The target is the lactose-specific EIIA component of the PTS system from Erysipelotrichales.

Target sequence: MDKTTELAFKLISLAGDAKSMAFEALAAARKKDFKAAEKMIQQCDEKINDAHQVQYQILTQECSGTCDVTLNFMMVHAQDHVMTTVLAKDLVEEQILLRKEISEK

Starting nanobody, numbered sequentially along the chain: EVQLVESGGGLVQPGGSLRLSCAASGFLSDAYTMSWVRQAPGKGLEWVATISGSGGSTDYVDSVKGRFTISRDNAKKSLYLQMNSLRAEDTAVYYCAKLYWFTGEIRYRGQGTLVTVSS

Backbone model:
């Protein structure tokens, strides 16, 4: 397996984990379990950071001229997973904050 | 309400050091990814550094790498920026901030703390 495909699989896995945690956090917030929601959002945040570290490694290698990563369809697909997960996390976080605010009134 | 309060700014000579602090309250989680951003006089906002919720991942704008260190103490709900080898171009109001991941836009920030680097 070439390096680009290996990194793409890693990104897809990290993004998938983060996305799952975000939706599980929202489910917890629907049940008013905000402590569980907060923990899951923190875990989601860490997975997104891990994904960004992988993306940053690719960018750094490309700029230095030492990059053995080439763009392929699998890497394009992996970027879609990361970006949709980042958007999902931001929206879920706002929904959880709204549910918390409503429950405190 | 979410509140962020920066402190530790001041006047310092080139080559000097300052440590900025940020006290945070009202967040959904004590350990969100947080950033420092700055605004030089008459300029737009510039992202400076980011730290993950656990503190295990950090990232910096190239102009401050090796000079600034971002850190946090989640038990104290505090964020820090250690600034060494300060230069005149580091003069700015510094804000601690939570950004949206998707857009990079500021979701929350404080009033800021002024850092002036001048001989």
């Amino acid at each position: 397996m070439d390096k680009t495909t290996e990194l793409a699989f890693k990104l897809i896995s990290l993004a998938g984990d983060a996305k799952s945690m975000a939706f599980e956090a929202l489910a917890a917030a629907r049940k008013k379990d905000f402590k569980a929601a907060e923990k899951m959002i923190q875990q989601c945040d860490e997975k997104i950071n891990d994904a960004h570290q992988v993306q940053y490694q690719i960018l750094t290698q490309e700029c230095s001229g030492t990059c053995d990563v080439t763009l392929n369809f699998m890497m394009v697909h992996a970027q879609d997973h990361v970006m949709t997960t980042v958007l999902a996390k931001d929206l879920v976080e706002e929904q959880i904050l709204l549910r918390k605010e409503i429950s405190e009134k | 309400e979410v509140q962020l309060v920066e402190s530790g700014g001041g006047l310092v000579q080139p080559g000097g050091s300052l440590r900025l602090s940020c006290a945070a309250s009202g967040f959904l989680s004590d350990a969100y990814t947080m950033s420092w951003v700055r605004q030089a006089p008459g300029k737009g906002l510039e992202w400076v550094a980011t730290i993950s919720g656990s503190g295990g991942s950090t990232d910096y704008v190239d102009s401050v790498k090796g000079r600034f260190t971002i850190s946090r103490d989640n038990a104290k709900k505090s964020l820090y920026l250690q600034m060494n080898s300060l230069r005149a171009e580091d003069t700015a109001v510094y804000y601690c901030a939570k950004l949206y991941w998707f857009t990079g836009e500021i979701r929350y920030r404080g009033q800021g703390t002024l850092v002036t680097v001048s001989s």

All structures and binding changes described here are computed predictions, not laboratory measurements.

## Design 1: A31Y

Binder A31, in CDR1, rests against target Q42. How would you describe the impact of A31Y on binding?

Strongly negative, according to the prediction. The variant cannot be placed reliably on the target, so its contacts are unknown. A tyrosine ring may be too large for a spot that holds a methyl group.

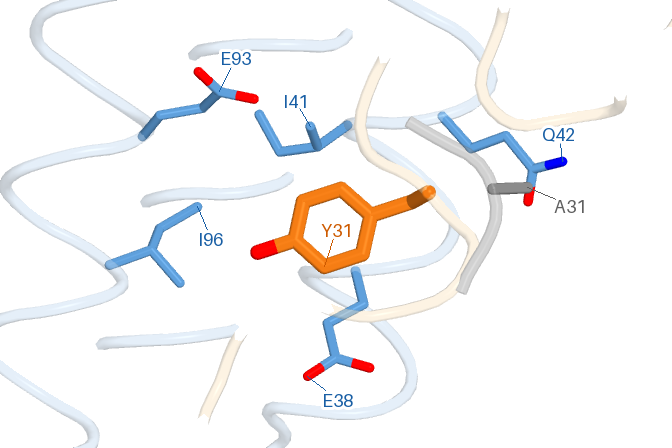
A31Y near target E38, I41 and Q42, with the old side chain gray, the new one orange and target residues blue. Throughout, dashed lines are the polar contacts of just the one model drawn; the text counts only contacts that most of the models share.

## Design 2: W101P

In CDR3, binder W101 lies against target I48, N49, H52 and V86, and its backbone hydrogen-bonds to target D90. How does W101P look for binding?

Poor: predicted binding deteriorates sharply, and no dependable complex emerges. Proline has no backbone NH to donate and restricts the loop's shape, so it probably disrupts the D90 bond while covering less surface.

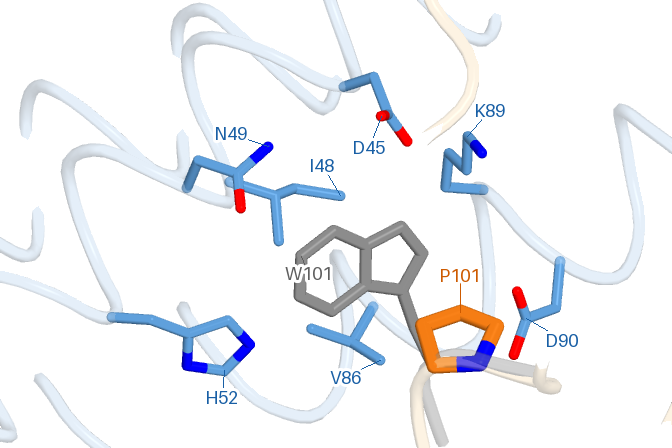
W101P laid onto the earlier pose, near target I48, V86 and D90.

## Design 3: R107N

Binder R107, also in CDR3, forms a salt bridge with target E94. Is the R107N variant going to bind worse?

Yes, far worse in the model, which leaves its position uncertain. Asparagine is short and neutral, so it likely lacks both the reach and the charge that suit this glutamate.

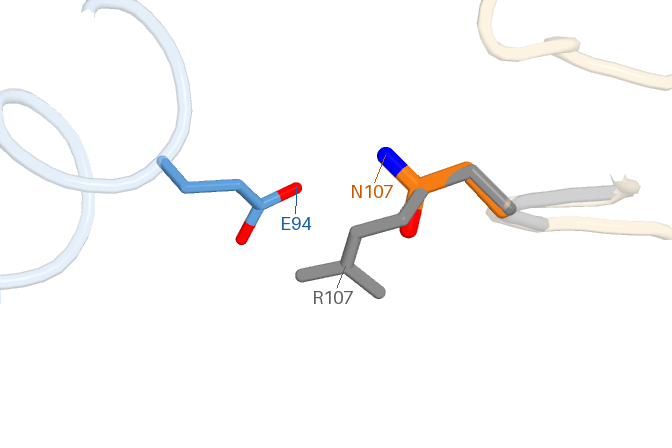
R107N laid onto the earlier pose, beside target E94.

## Design 4: Y32H, F102Y, R107K

Binder Y32 touches target I41 and E93. Binder F102 covers target V86 and L87, with a backbone bond to D90, and binder R107 pairs with target E94. Do Y32H, F102Y and R107K leave affinity intact?

No, predicted affinity drops steeply, with no trustworthy arrangement to inspect. Each swap keeps a ring or a charge, yet the combination is not tolerated. No single swap can be blamed.

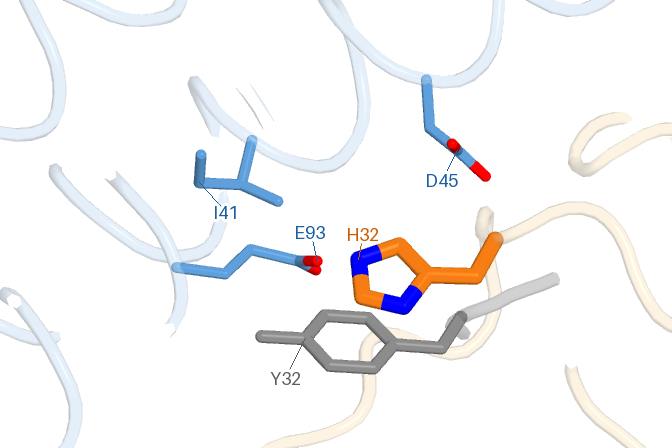
Y32H with target I41, D45 and E93.

## Design 5: G53Y, Y100N, F102Y

Binder G53, in CDR2, grazes target D45. Binder Y100 touches target D90 and hydrogen-bonds to E94, while binder F102 covers target V86 and L87. Are G53Y, Y100N and F102Y likely to make the binder stickier?

No, it is predicted to be much less sticky, and its placement is unresolved. Crowding at position 53 or the loss of the ring at 100 could contribute, but the effects cannot be separated.

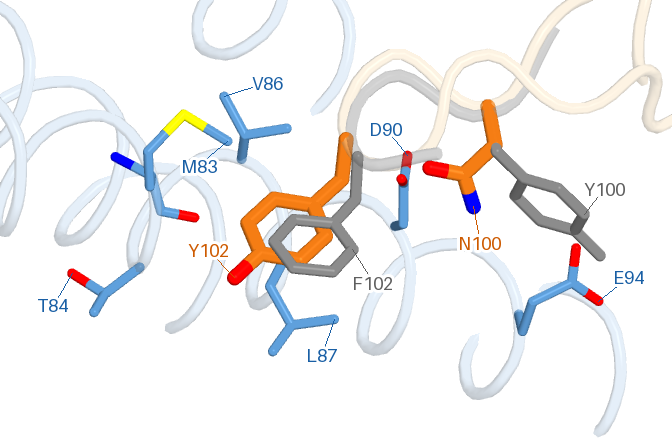
F102Y and Y100N laid onto the earlier pose, near target V86, L87, D90 and E94.

## Design 6: W101M

The working design is still the starting nanobody, whose W101 meets target I48, N49, H52 and V86 and bonds through its backbone to D90. Is W101M an upgrade for binding?

Yes, a large predicted upgrade, and it is carried forward. M101 keeps the backbone bond and touches target I48, V86 and K89. Elsewhere, binder Y32 gains a hydrogen bond to target E38.

Methionine is hydrophobic but slimmer and more flexible than tryptophan, which may let the binder settle better against the helices. Unlike proline, it also retains a backbone NH.

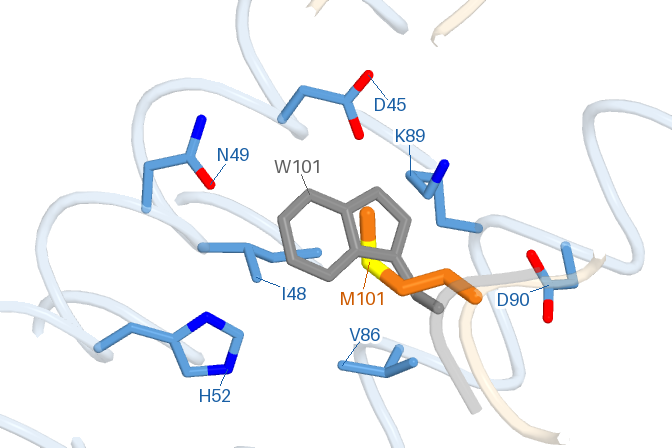
W101M among target I48, N49, H52, V86, K89 and D90.

## Design 7: Y32L

Binder Y32 now hydrogen-bonds to target E38 and also touches E93 and L97. How would you describe the impact of Y32L on binding?

Very negative in the prediction, with no reliable binding geometry. Leucine has neither the hydroxyl nor the flat ring, and in this setting the binder seems to depend on what they provide.

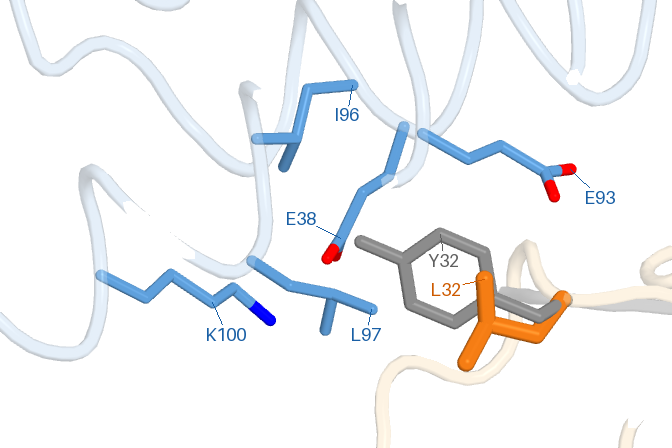
Y32L laid onto the earlier pose, near target E38, E93 and L97.

## Design 8: A31G

In the working design, binder A31 sits against target E38. How does A31G look for binding?

Poor: modelled binding falls a long way. G31 only brushes target Q42, binder Y32 loses its bond to target E38, and binder F27 trades target E104 for L97.

Glycine removes a methyl group and probably loosens CDR1. Since tyrosine also fares badly, position 31 appears to suit a small side chain.

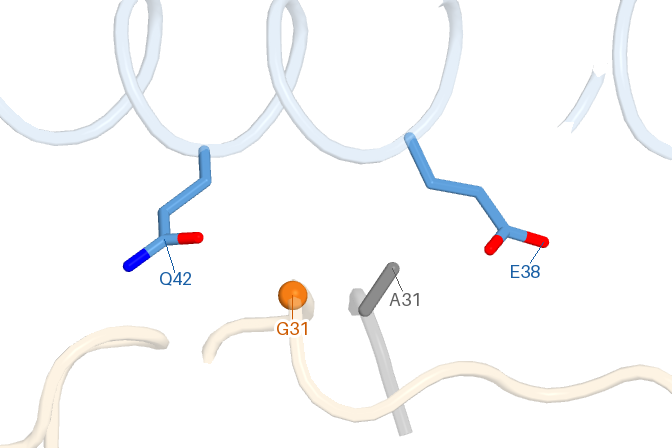
A31G with target E38 and Q42.

## Design 9: D30S, Y32L, F102H

Binder D30 hardly reaches target Q42, while binder Y32 contacts target E38, E93 and L97. Binder F102 covers target M83, V86 and L87, with a backbone bond to D90. Is the variant with D30S, Y32L and F102H going to bind worse?

No, it is predicted to bind better, and all three swaps join M101 in the working design. The binder shifts on the target. S30 hydrogen-bonds to target Q42 through both backbone and side chain, and L32 nestles against target I41, Q42 and D45. H102 keeps target V86, L87 and the backbone bond, and adds a side-chain hydrogen bond to D90. Binder F27 leaves target E101 and E104 and gains F34, E38 and I96.

Serine plausibly relieves repulsion from an acidic surface, and histidine offers a ring that can also donate a hydrogen bond. The credit belongs to the set: Y32L alone is harmful, so its value apparently depends on one or both companions.

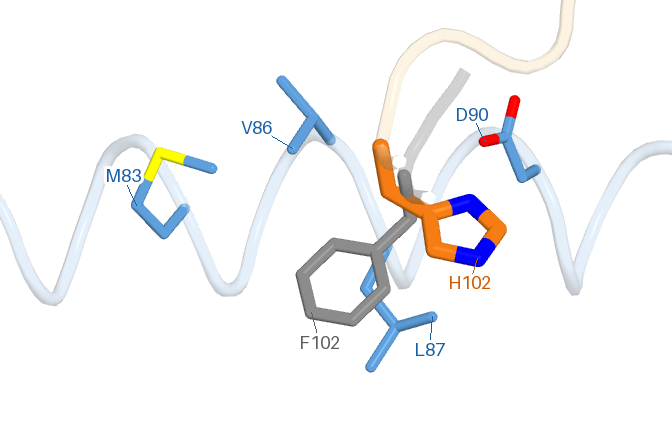
F102H with target M83, V86, L87 and D90.

## Design 10: S30N

Binder S30 holds target Q42 through its backbone and its hydroxyl. Does S30N leave affinity intact?

Yes, predicted affinity is about the same, and the working design keeps serine. N30 retains only the backbone bond. This suggests that the side-chain bond is dispensable and that either small, neutral polar residue will do.

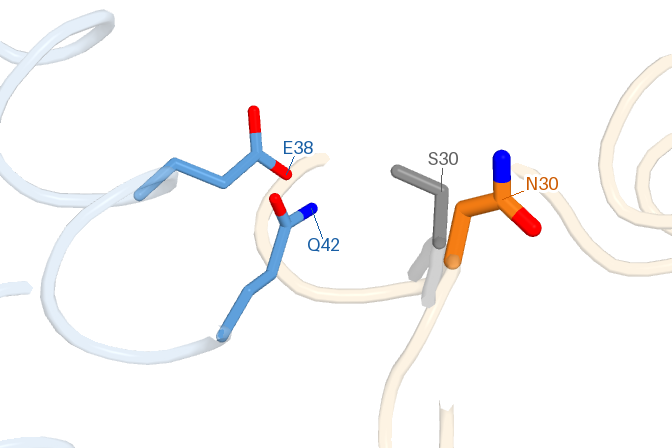
S30N with target E38 and Q42.

## Design 11: L28G, H102Y, R107S

Binder L28 touches target E38, I41, E93 and L97, with a backbone bond to E38. Binder H102 bonds to target D90, and binder R107 now forms salt bridges with target E93 and E94. Are L28G, H102Y and R107S likely to make the binder stickier?

No, far less sticky is the prediction. The binder moves, leaving G28 and S107 in faint contact with target E38 and E94 respectively. Y102 keeps the backbone bond to D90 but not the side-chain one, and binder F27 loses target F34, E38 and I96. Lost hydrophobic contact and lost charge pairing may both matter.

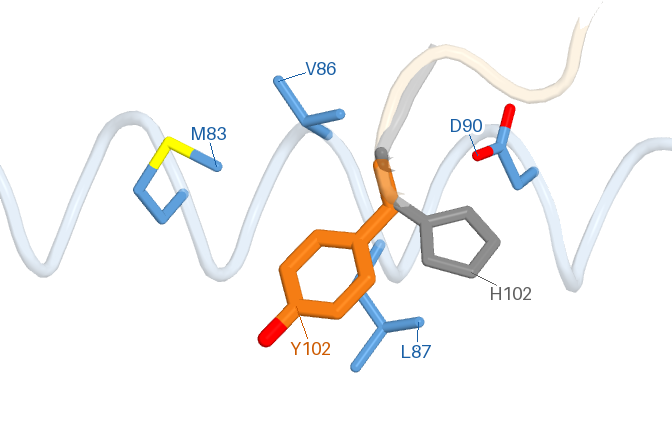
H102Y with target M83, V86, L87 and D90.

## Design 12: S29E, T33S, S52N

Binder S29 skims target E38, binder T33 hydrogen-bonds to target D45 and N49, and binder S52 touches N49. Are S29E, T33S and S52N together an upgrade over the working design?

No, they are a large predicted downgrade. E29 finds no lasting partner, and S33 keeps only a side-chain bond to D45. N52 gains a bond to target E46, but binder L28 loses target I41 and its backbone bond to E38. The added negative charge may push CDR1 out of place, although no swap is tested alone.

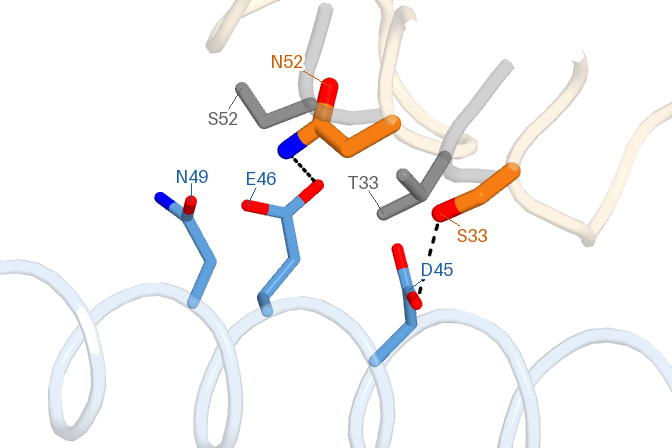
T33S and S52N with target D45, E46 and N49.

## Design 13: G53L

Binder G53 lies just within reach of target D45, E46 and N49. How would you describe the impact of G53L on binding?

Heavily negative, as modelled. L53 merely grazes E46, binder L28 and L32 both lose target I41, and binder K98 comes close to the like-charged target K89. A bulky, oily side chain probably fits poorly at this polar spot and displaces the binder.

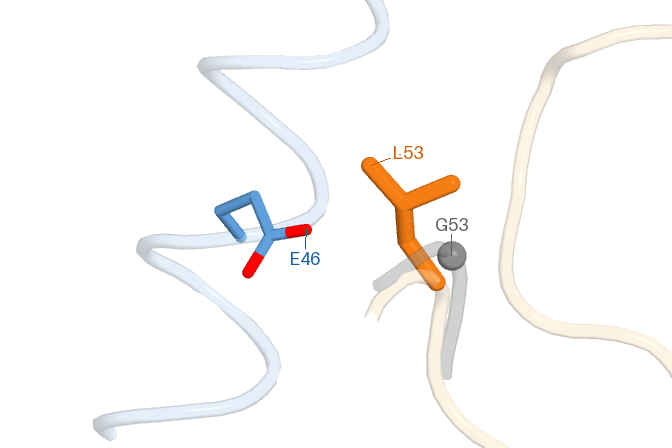
G53L beside target E46.

## Design 14: S30R, L32V, R107L

Binder S30 bonds to target Q42, binder L32 rests on target I41, Q42 and D45, and binder R107 pairs with target E93 and E94. How do S30R, L32V and R107L look for binding?

Poor: computed binding deteriorates greatly, and the geometry is too uncertain to read. Leucine at 107 cannot form salt bridges and valine shortens the reach at 32, but each swap's share is unknown.

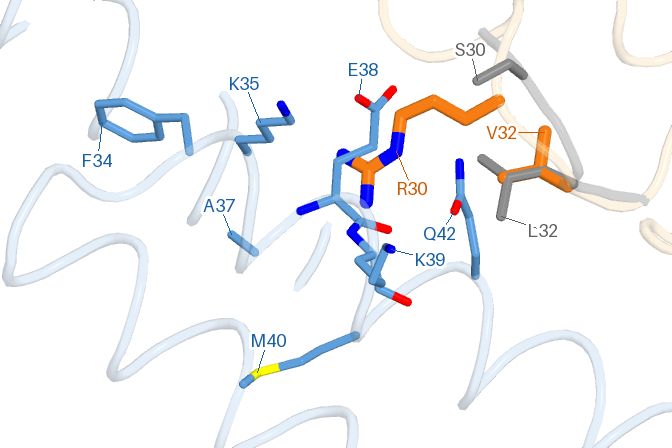
L32V and S30R laid onto the earlier pose, near target F34, E38 and Q42.

## Design 15: L32Y

Binder L32 contacts target I41, Q42 and D45, and L32Y restores the starting residue. Is this variant going to bind worse?

Yes, much worse by prediction. Y32 touches target I41, E93 and L97, the binder shifts, and its F27 loses target F34, E38 and I96.

This single swap shows that leucine matters alongside binder S30 and H102, whereas tyrosine is favored alongside D30 and F102. Each residue seems to support a different seating of CDR1.

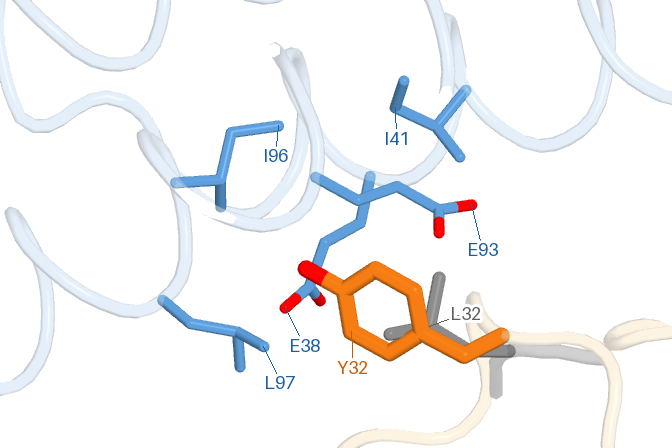
L32Y with the old binder laid onto the new pose, near target I41, E93 and L97.

## Design 16: A31Y, Y100N, R107Y

Binder A31 touches target Q42, binder Y100 leans on target D90, and binder R107 bridges target E93 and E94. Do A31Y, Y100N and R107Y leave affinity intact?

No, expected affinity drops severely, and no credible complex results. The outcome fits the earlier losses from enlarging position 31 and neutralizing 107, but says little about Y100N itself.

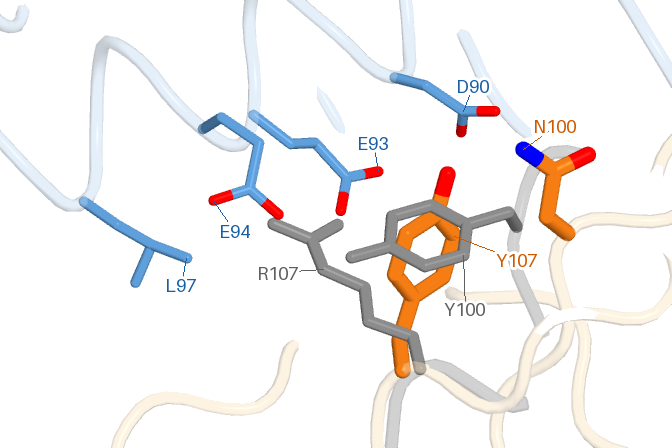
R107Y and Y100N laid onto the earlier pose, near target D90, E93 and E94.

## Design 17: F27Y, L32E, Y100F

Binder F27 lies among target F34, E38, I96, L97 and K100. Binder L32 meets target I41, Q42 and D45, and binder Y100 meets target D90. Are F27Y, L32E and Y100F likely to make the binder stickier?

No, the model makes it much less sticky and cannot settle its position. A glutamate close to target D45 is a plausible source of repulsion, though the hydroxyl added at 27 or removed at 100 could also count.

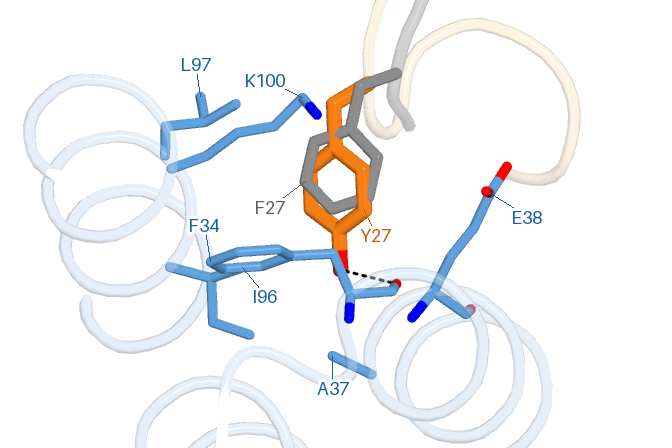
F27Y among target F34, E38, I96, L97 and K100.

## Design 18: T33E, S54T, R107H

Binder T33 hydrogen-bonds to target D45 and N49, binder S54 does so to target E46, and binder R107 pairs with target E93 and E94. Is the combination of T33E, S54T and R107H an upgrade?

No, it is a steep predicted downgrade, without dependable contacts to explain it. On chemical grounds, E33 would face an acidic residue, and a short, mostly neutral histidine is a weak substitute for arginine.

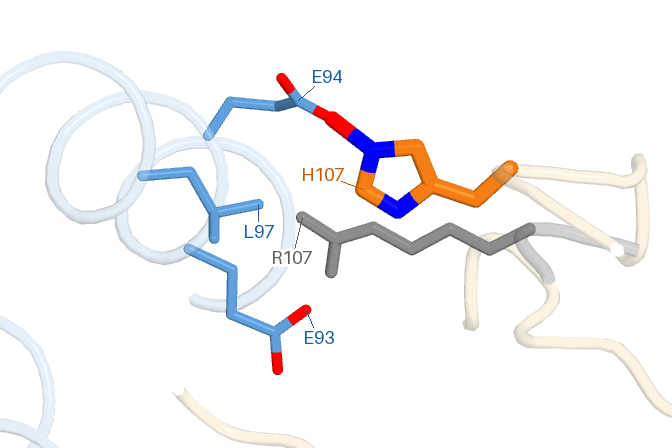
R107H with target E93, E94 and L97.

## Design 19: L32V, S54D, R107E

Binder L32 sits against target I41, Q42 and D45, binder S54 bonds to target E46, and binder R107 bridges target E93 and E94. How would you describe the impact of L32V, S54D and R107E on binding?

Strongly negative in the prediction, with the binder's placement in doubt. Both new carboxylates replace groups that engage target glutamates, so repulsion is a likely cause, though valine may contribute.

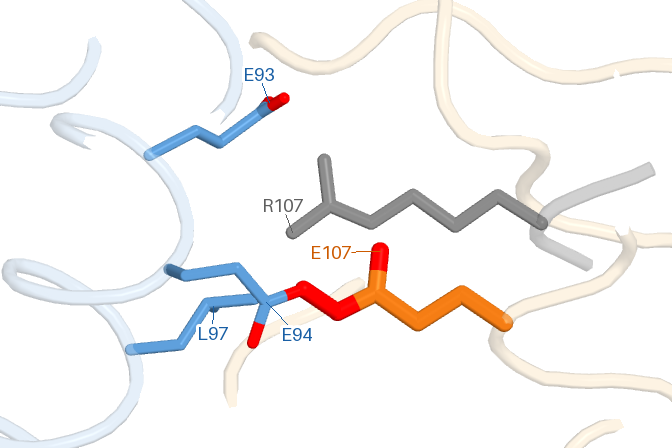
R107E with target E93, E94 and L97.

## What the predictions favor

The best design overall is design 9, which carries D30S, Y32L, W101M and F102H. Its interface is modelled with confidence, and it is predicted to bind far better than the starting nanobody.

Final sequence: EVQLVESGGGLVQPGGSLRLSCAASGFLSSALTMSWVRQAPGKGLEWVATISGSGGSTDYVDSVKGRFTISRDNAKKSLYLQMNSLRAEDTAVYYCAKLYMHTGEIRYRGQGTLVTVSS

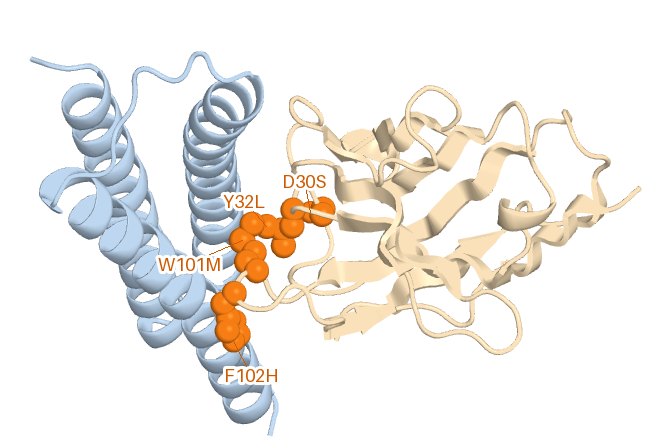
The whole final complex, with the target pale blue, the binder pale orange and the side chains that differ from the start as orange spheres.

The target presents acidic helices interspersed with hydrophobic patches. In the binder's CDR1, the predictions favor hydrophobic F27, L28 and L32 over the surface formed by target F34, I41, I96 and L97. They also favor a neutral polar residue at 30 and alanine at 31, both beside target Q42. Leucine at 32 is preferred only in the background containing S30 and H102, so these residues are best carried together.

Binder T33 and S54 supply small hydroxyl side chains that hydrogen-bond to target D45, N49 and E46, although neither is tested alone. At binder position 53, glycine is favored over a bulky leucine.

In CDR3, the predictions favor a flexible hydrophobic methionine at 101, against target I48 and K89. The best design follows it with a hydrogen-bonding histidine ring at 102, and both backbones engage target D90. Binder K98 and R107 supply long, positive side chains for target E93 and E94.

The predictions argue against proline at binder position 101, bulk at 31 or 53, and glycine at 31. Every design that replaces R107 fares far worse. So does every design that adds an acidic residue to the binding loops, though that evidence comes entirely from combined swaps.